Scientist: The target is a nuclear transport factor 2 family protein from Pedobacter.

Target sequence: MKKILFTCFLMLCIGSTFGSSRPLNNDDRLLKKTVNNKPLTVVNAFIDASTHMDAKLLNLVLSDNAKVCVCLGKKIGKHSKQQLVSFYKKTGKTDLNCESDYEIVSSSNTLTVVRVDLKFPLFVQRNFITIERGDEGLWEITQVNRFNENI

Starting binder: MSEYRKFTPEELKELFQEYKDAGDEAGLELLLEFMWNLISSTGISEKFVEEKIEDYEREKRRRQQ

The predicted pose of the binder on its target:
């Protein structure tokens, strides 16, 4: 009486939950080459990801071994790439509605340090990010040190 | 078109409790940072966020015993 309907729902749900965790298709590989080909394109993508909680874009710009250190009051939170990306995924895209700017602190052929400020009404979130050139010439963030500065 | 999620103070309380019940320390820390970023856009106060920080620190101390 009710089992046929239950089976039909189960069949319909299977197609939407394909469990493949294989990393990148061709479109994502092309996006990475565009986003990660220069330090400053990585900076702009980091700003866009951070201001909109964009998990996919954040995943592209962070090295798998990235460390994200956040000054939270008297404590320092230390997070992996996977923890941060998972948090962005769970939260969903959000517009933080802040202004931003950046300044190159230092750069070389293999290492670039940039200060990224996200400007909120009562404070500035200041990020010092370290961007390293990887084996395929693709730039990724390996360190984020984040502070809030009162205005 | 793009669609941004919006949060109420009650939704943030529910998320906080969900992470706390799961024992997800990293989730709590990231949520606290996120709440701080949202103060001007969600109607939550600095006092609300500070109370949640204190709650988190008490819970962390209890779990370390």
């Amino acid at each position: 009486m009710k089992k046929i309907l239950f089976t039909c729902f189960l069949m319909l749900c299977i197609g939407s939950t394909f469990g493949s965790s294989r990393p990148l298709n061709n479109d994502d590989r092309l996006l990475k080459k565009t986003v990660n080909n220069k330090p400053l394109t990585v900076v702009n993508a980091f700003i866009d990801a951070s201001t909109h909680m964009d998990a996919k874009l954040l995943n592209l710009v962070l090295s798998d071994n990235a460390k994200v250190c956040v000054c939270l009051g008297k404590k320092i939170g230390k997070h992996s790439k996977q923890q941060l990306v998972s948090f962005y995924k769970k939260t969903g895209k959000t517009d933080l509605n802040c202004e931003s700017d950046y300044e190159i602190v230092s750069s070389s052929n293999t290492l670039t340090v940039v200060r990224v400020d996200l400007k909120f009404p009562l404070f500035v979130q200041r990020n010092f990010i370290t961007i390293e050139r990887g084996d395929e010439g693709l730039w990724e963030i390996t360190q984020v040190n984040r502070f809030n500065e009162n205005i | 078109m793009s669609e941004y999620r919006k949060f109420t103070p009650e939704e943030l309380k529910e998320l906080f409790q969900e992470y706390k019940d799961a024992g997800d320390e990293a989730g709590l820390e990231l949520l606290l940072e996120f709440m701080w970023n949202l103060i001007s856009s969600t109607g939550i106060s600095e006092k609300f966020v500070e109370e949640k920080i204190e709650d988190y620190e008490r819970e962390k101390r209890r779990r370390q015993q």

Colleague: All structures and binding outcomes here are predictions from modeled complexes, not measurements.

Scientist: How does the binder swap F34L alter the interaction?

Colleague: It is predicted to enhance it. On helix 2, Phe34 contacts target Met53, Phe87, Thr91, Thr94 and Leu96. Leucine keeps only Met53 and Phe87, but binder Phe7 and Leu38 take up target Thr94 and Leu96, so less bulk may let the neighbors settle. This variant becomes the reference, on which further swaps are made.

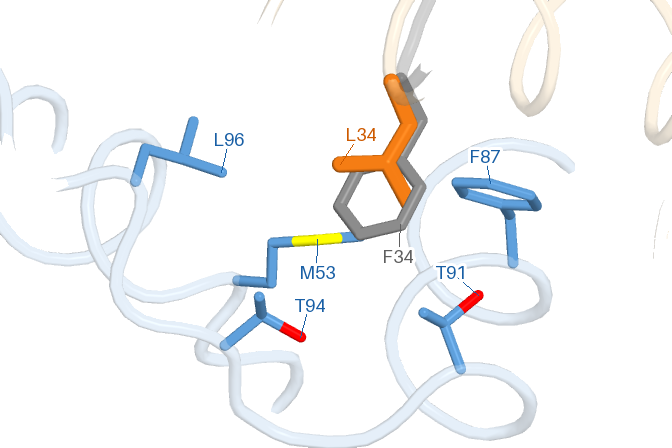
F34L, with the old side chain gray, the new one orange, and target Met53, Phe87, Thr91, Thr94 and Leu96 blue. Dashes in these pictures mark polar contacts in a single prediction; the description keeps to bonds found in a majority of the models.

Scientist: Is A26L+L30V+L31F an upgrade?

Colleague: No, a large predicted downgrade. The original helix 2 residues cover target His79, Gln83, Leu84 and Phe87. The variant has no reliable placement, so contacts cannot explain the loss.

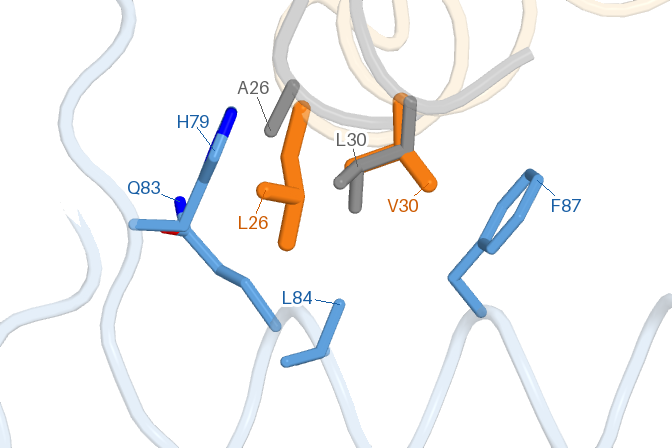
L30V and A26L, overlaid on the earlier pose, with target His79, Gln83, Leu84 and Phe87.

Scientist: Should Y19T go into affinity maturation?

Colleague: It's optional; predicted binding is about the same. Tyr19 on helix 1 rests against target Phe87 and Lys90, while threonine makes no lasting contact. That packing appears dispensable. The reference stays.

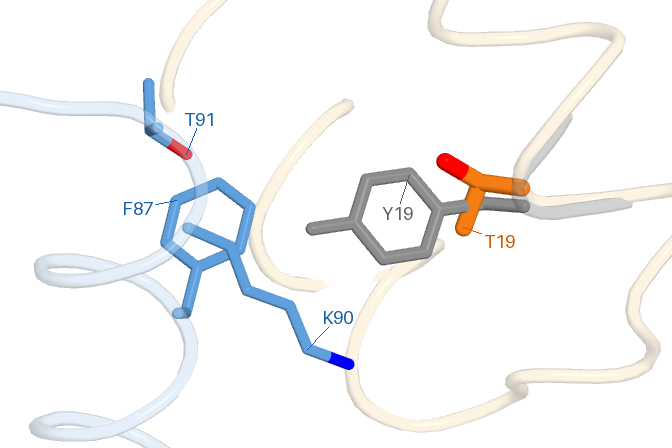
Y19T with target Phe87, Lys90 and Thr91.

Scientist: What does L30E do to the interaction?

Colleague: It sharply diminishes it in the model. Glutamate keeps leucine's contacts with target His79, Leu84 and Phe87, adding a hydrogen bond to His79 and a salt bridge to Arg146. Burying a charge in this largely hydrophobic patch probably costs more than those bonds repay.

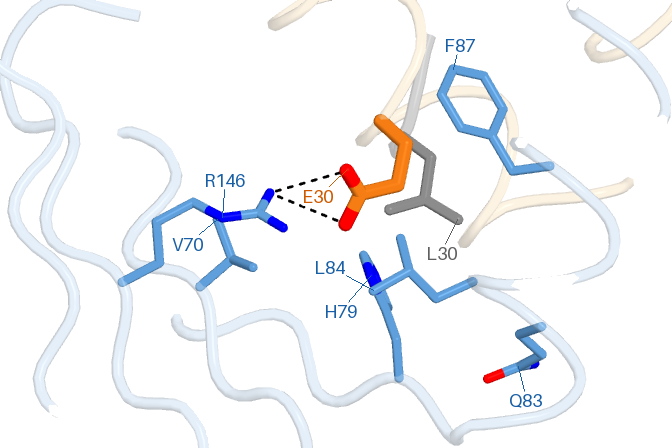
L30E with target His79, Leu84, Phe87 and Arg146.

Scientist: Is Y4A+L34K+K60E an upgrade?

Colleague: No, a steep computed downgrade. Alanine gives up the binder loop's Tyr4 packing on target His52, Lys93, Thr94 and Asp95, and Lys34 puts a charge against the target's hydrophobic Met53 and Phe87. Either could outweigh Glu60's new salt bridge to target Lys75.

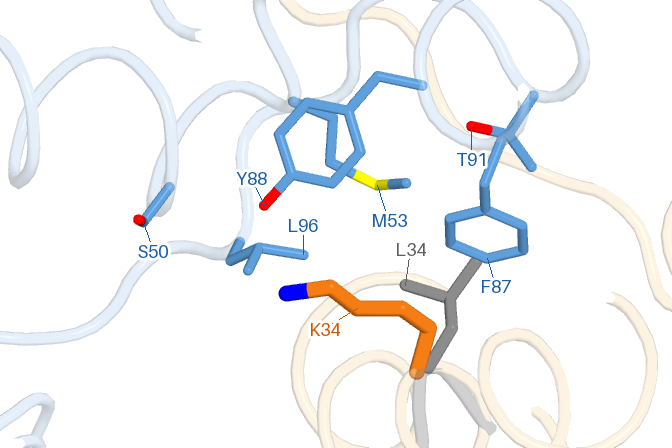
L34K with target Met53, Phe87 and Leu96.

Scientist: Should S2H+A26L+L32V go forward?

Colleague: No; it is expected to undermine binding severely. Binder position 2 stays unengaged, and Leu26 meets target Gln83 as alanine does. The shorter Val32 loses target Leu72, and helix 3 loses contacts with target Leu72 and Lys74, suggesting that this flank loosens.

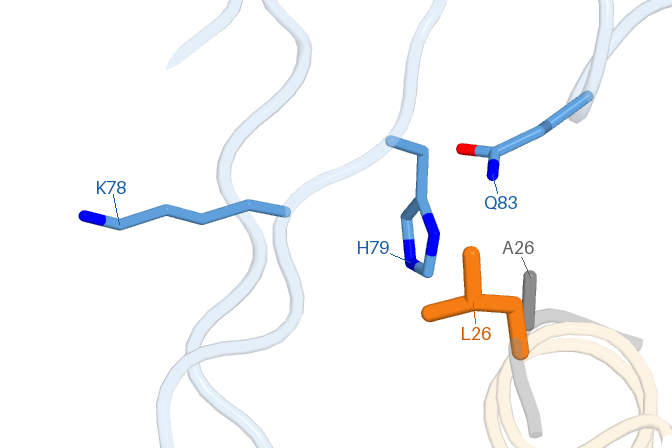
A26L with target Lys78, His79 and Gln83.

Scientist: How does L38F alter the interaction?

Colleague: The predicted interaction is greatly diminished. On helix 2, phenylalanine keeps target Leu96 and adds Thr94, but binder Ile53 and Glu57 lose target Leu72 and Lys74. The ring may shift the binder, trading a local gain for losses along helix 3.

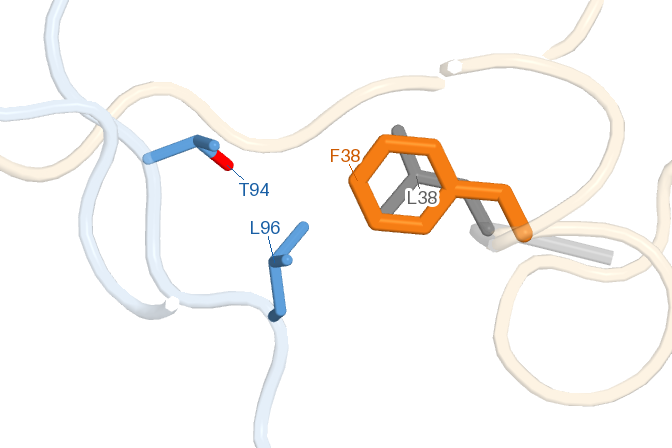
L38F with target Thr94 and Leu96.

Scientist: Is L30T+S40K+E57V an upgrade?

Colleague: No, a major predicted downgrade. In the reference, Leu30 sits on target His79, Leu84 and Phe87, Ser40 touches target Pro121, and Glu57 hydrogen-bonds to the backbone of target Lys74. The variant's pose is too uncertain to show which change matters.

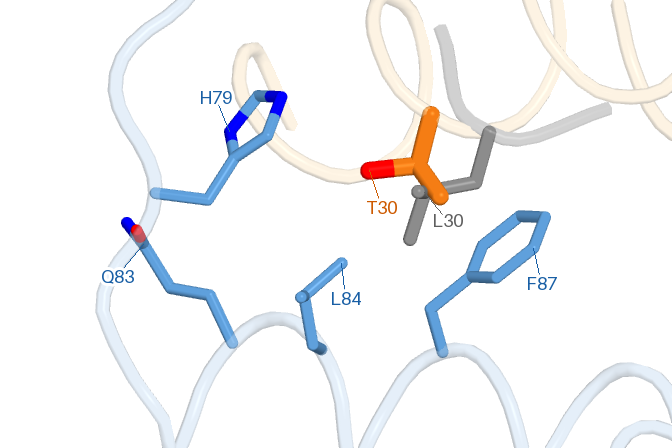
L30T with target His79, Gln83, Leu84 and Phe87.

Scientist: Does S2Y+Y4L+L32Y belong in affinity maturation?

Colleague: No; modeled binding falls steeply. Tyr2 finds no stable partner, Leu4 retains only target Thr94, and Tyr32 still meets target Leu72. Binder Trp36, Leu38 and Ile53 also lose packing, so the damage may be spread across the interface.

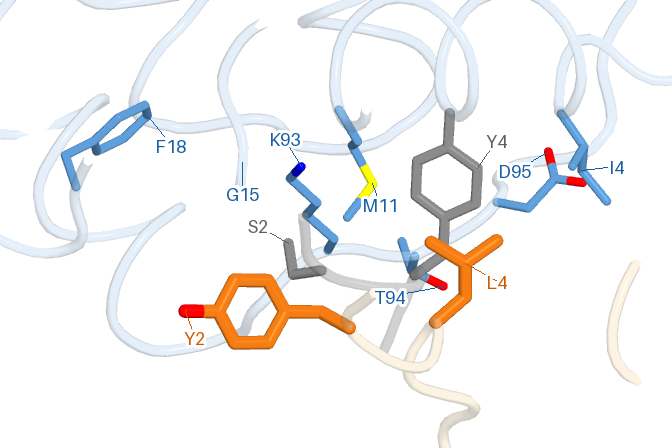
Y4L and S2Y, the old binder overlaid on the new pose, with target residues including Lys93, Thr94 and Asp95.

Scientist: What does A26S+E33D+W36R do to the interaction?

Colleague: It is predicted to enhance it. Ser26 keeps target Gln83 and adds a hydrogen bond to His79. The shorter Asp33 keeps the salt bridge to target Arg146, exchanging a hydrogen bond with Gln125 for packing on Val70. Arg36 lies against target Phe123, as tryptophan does. No swap can take sole credit, and all three enter the reference.

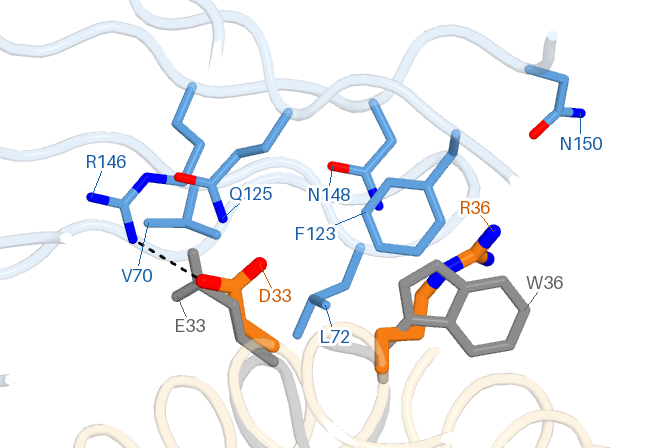
E33D and W36R with target Val70, Phe123, Gln125 and Arg146.

Scientist: Is R5Y+L34K+L38F an upgrade?

Colleague: No, a large computed downgrade. The reference's Arg5 bonds to the target backbone at Thr91 and Lys93, but the variant has no trustworthy pose to compare. Charge at binder position 34 and bulk at 38 are plausible causes, since both accompany earlier losses.

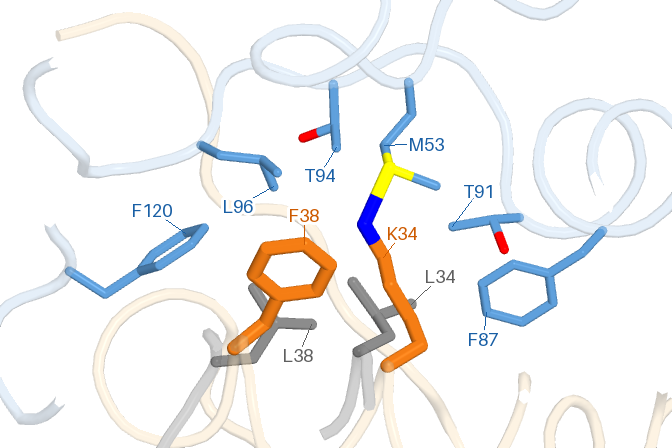
L34K and L38F with target Met53, Phe87, Thr94 and Leu96.

Scientist: Should F7H+S41Q+Q64E go forward?

Colleague: Yes; it is predicted to boost binding. In the binder's loop, His7 keeps ring packing on target Thr91 and Thr94 and adds a hydrogen bond to Thr94. Gln41 reaches the backbone of target Asp95, where serine has no steady partner. Glu64 turns a hydrogen bond with target Lys75 into a salt bridge. These polar gains may act together, and this becomes the reference.

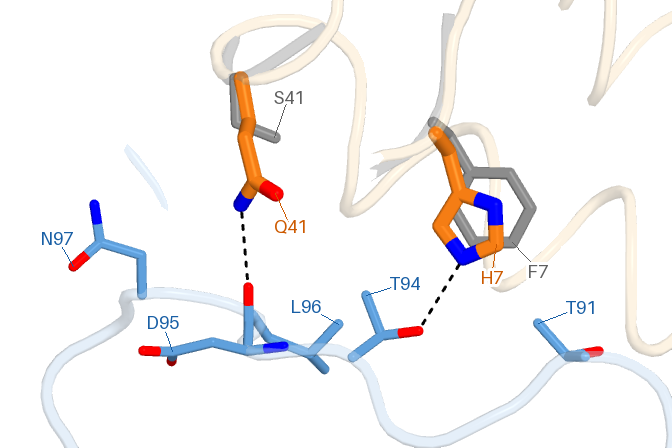
F7H and S41Q with target Thr91, Thr94 and Asp95.

Scientist: How does Y19F+D33S+R61A alter the interaction?

Colleague: The modeled interaction is essentially unaltered, so the reference stays. Phe19 keeps target Phe87 and Lys90 without a hydroxyl, and position 61 only grazes target Lys75 either way. Ser33 loses the salt bridge to target Arg146, which may be dispensable or offset by new bonds to the target's backbone.

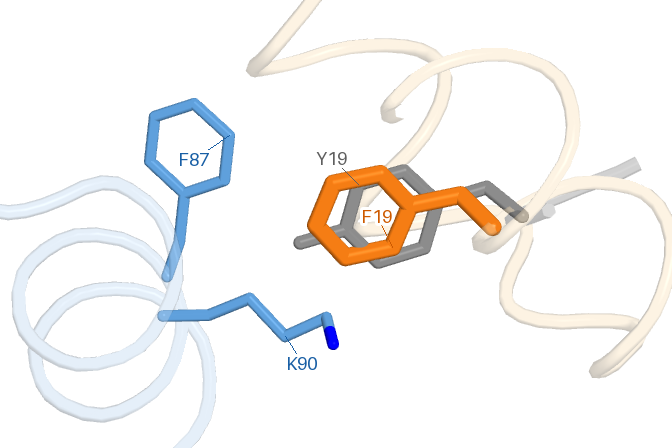
Y19F with target Phe87 and Lys90.

Scientist: Is D33E+R36E+D55E an upgrade?

Colleague: No, a severe predicted downgrade. Glu33 still pairs with target Arg146, and binder position 55 remains unengaged. Glu36 loses arginine's bond to the backbone of target Cys71 and most of its packing on Phe123. That charge reversal is the likeliest cause, though it isn't isolated.

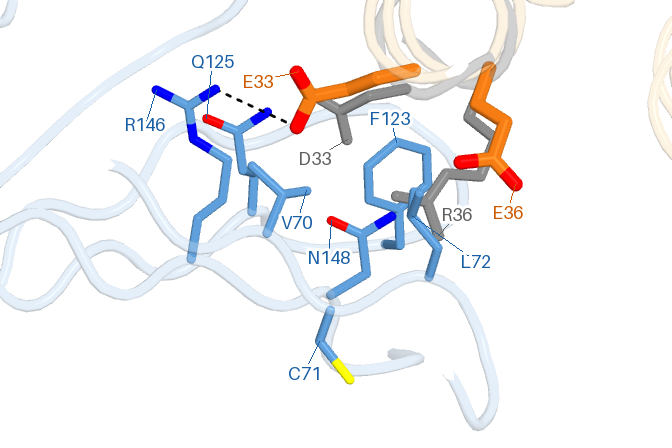
D33E and R36E with target Cys71, Phe123 and Arg146.

Scientist: Should E46Q go into affinity maturation?

Colleague: It's optional; computed binding hardly moves. Either side chain on helix 3 merely brushes target Leu122, so the charge probably matters little. The reference keeps glutamate.

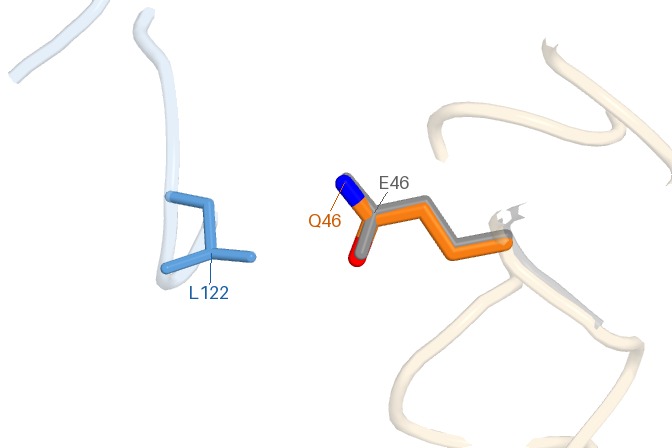
E46Q with target Leu122.

Scientist: What does S26G+D33M+E57T do to the interaction?

Colleague: It diminishes it in the prediction. Gly26 loses the hydrogen bond to target His79, and Thr57 the one to the backbone of target Lys74. Met33 touches target Val70 and Arg146 without a salt bridge. Since the Ser33 variant tolerates losing that bridge, the other losses may matter more.

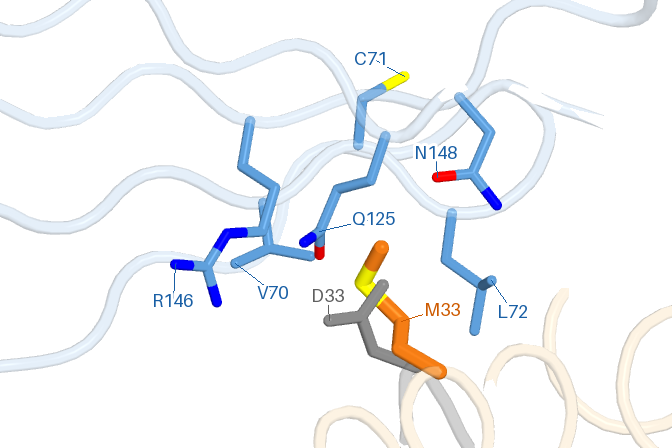
D33M with target Val70, Gln125 and Arg146.

Scientist: Is S2Y+Y4T+R36Q an upgrade?

Colleague: More of a predicted sidegrade, leaving the reference unchanged. Thr4 loses target His52, but Tyr2 picks it up and bonds to target Asp54. Gln36 keeps target Phe123 and bonds to Asn148 instead of Cys71. The gains and losses seem to balance.

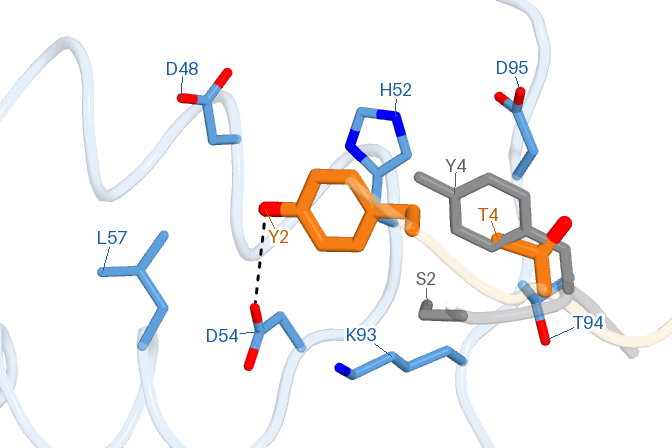
Y4T and S2Y with target His52, Asp54, Lys93, Thr94 and Asp95.

Scientist: Should E18A+L30A+E57H go forward?

Colleague: No; it is expected to weaken binding greatly. Ala18 loses the salt bridge to target Lys90, and His57 moves its bond from the backbone of target Lys74 to that of Leu72. Ala30 keeps target Phe87 but loses His79 and Leu84, probably leaving that patch underfilled.

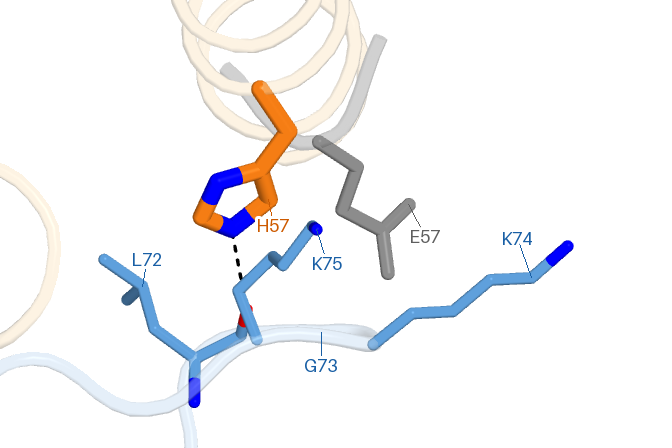
E57H with target Leu72, Gly73, Lys74 and Lys75.

Scientist: How does L34F+R36W+L38F alter the interaction?

Colleague: The modeled interaction is sharply diminished. Phe34 and Phe38 both press on target Thr94, Trp36 keeps target Phe123 but loses the Cys71 bond, and binder Tyr56 leaves target Leu72 and Lys75. As with L38F alone, bulk on helix 2 may unsettle helix 3.

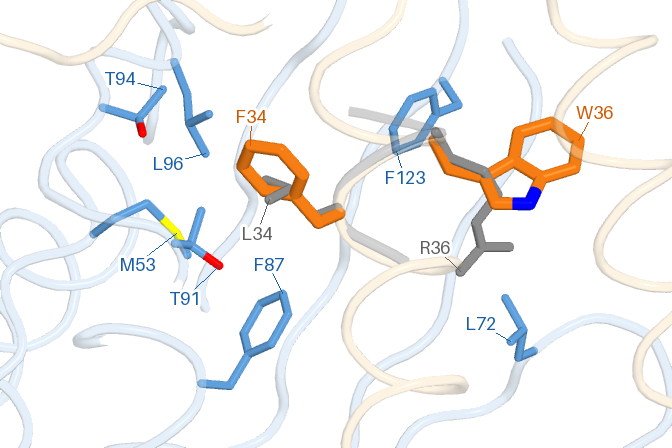
L34F and R36W with target Met53, Phe87, Thr94 and Phe123.

Scientist: Which design is best overall?

Colleague: The one carrying F7H+A26S+E33D+F34L+W36R+S41Q+Q64E. It is predicted to bind far better than the start, with a confidently modeled interface.

Final sequence: MSEYRKHTPEELKELFQEYKDAGDESGLELLLDLMRNLISQTGISEKFVEEKIEDYEREKRRREQ

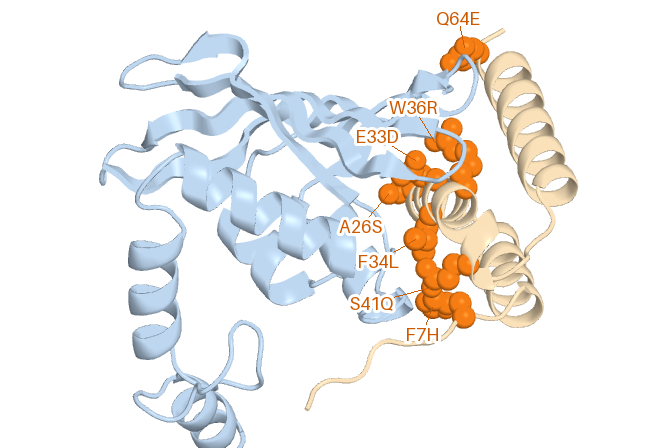
The final complex, with the target pale blue, the binder pale orange, and side chains that differ from the start as orange spheres.

Scientist: What does this target want from a binder?

Colleague: The predictions favor medium-sized hydrophobic side chains on helix 2: Leu30 against target His79, Leu84 and Phe87, Leu34 against target Met53 and Phe87, and leucine over phenylalanine at 38. Alongside, binder Leu32, Ile53 and Tyr56 cover target Leu72, Glu57 bonds to the backbone of target Lys74, and the opening loop packs along target Lys93 to Asp95.

Around that core they favor polar partners, supported only in groups: Ser26 for target His79, Asp33 for target Arg146, Arg36 for target Cys71 and Phe123, His7 for target Thr94, Gln41 for target Asp95, and Glu64 for target Lys75. Binder positions 19 and 46 look tolerant.

They disfavor glutamate at binder position 30 and phenylalanine at 34 or 38. Combined swaps also caution against shrinking Leu30, or placing leucine at 26, lysine at 34 or glutamate at 36. An added salt bridge seems a poor trade for disturbing the hydrophobic core.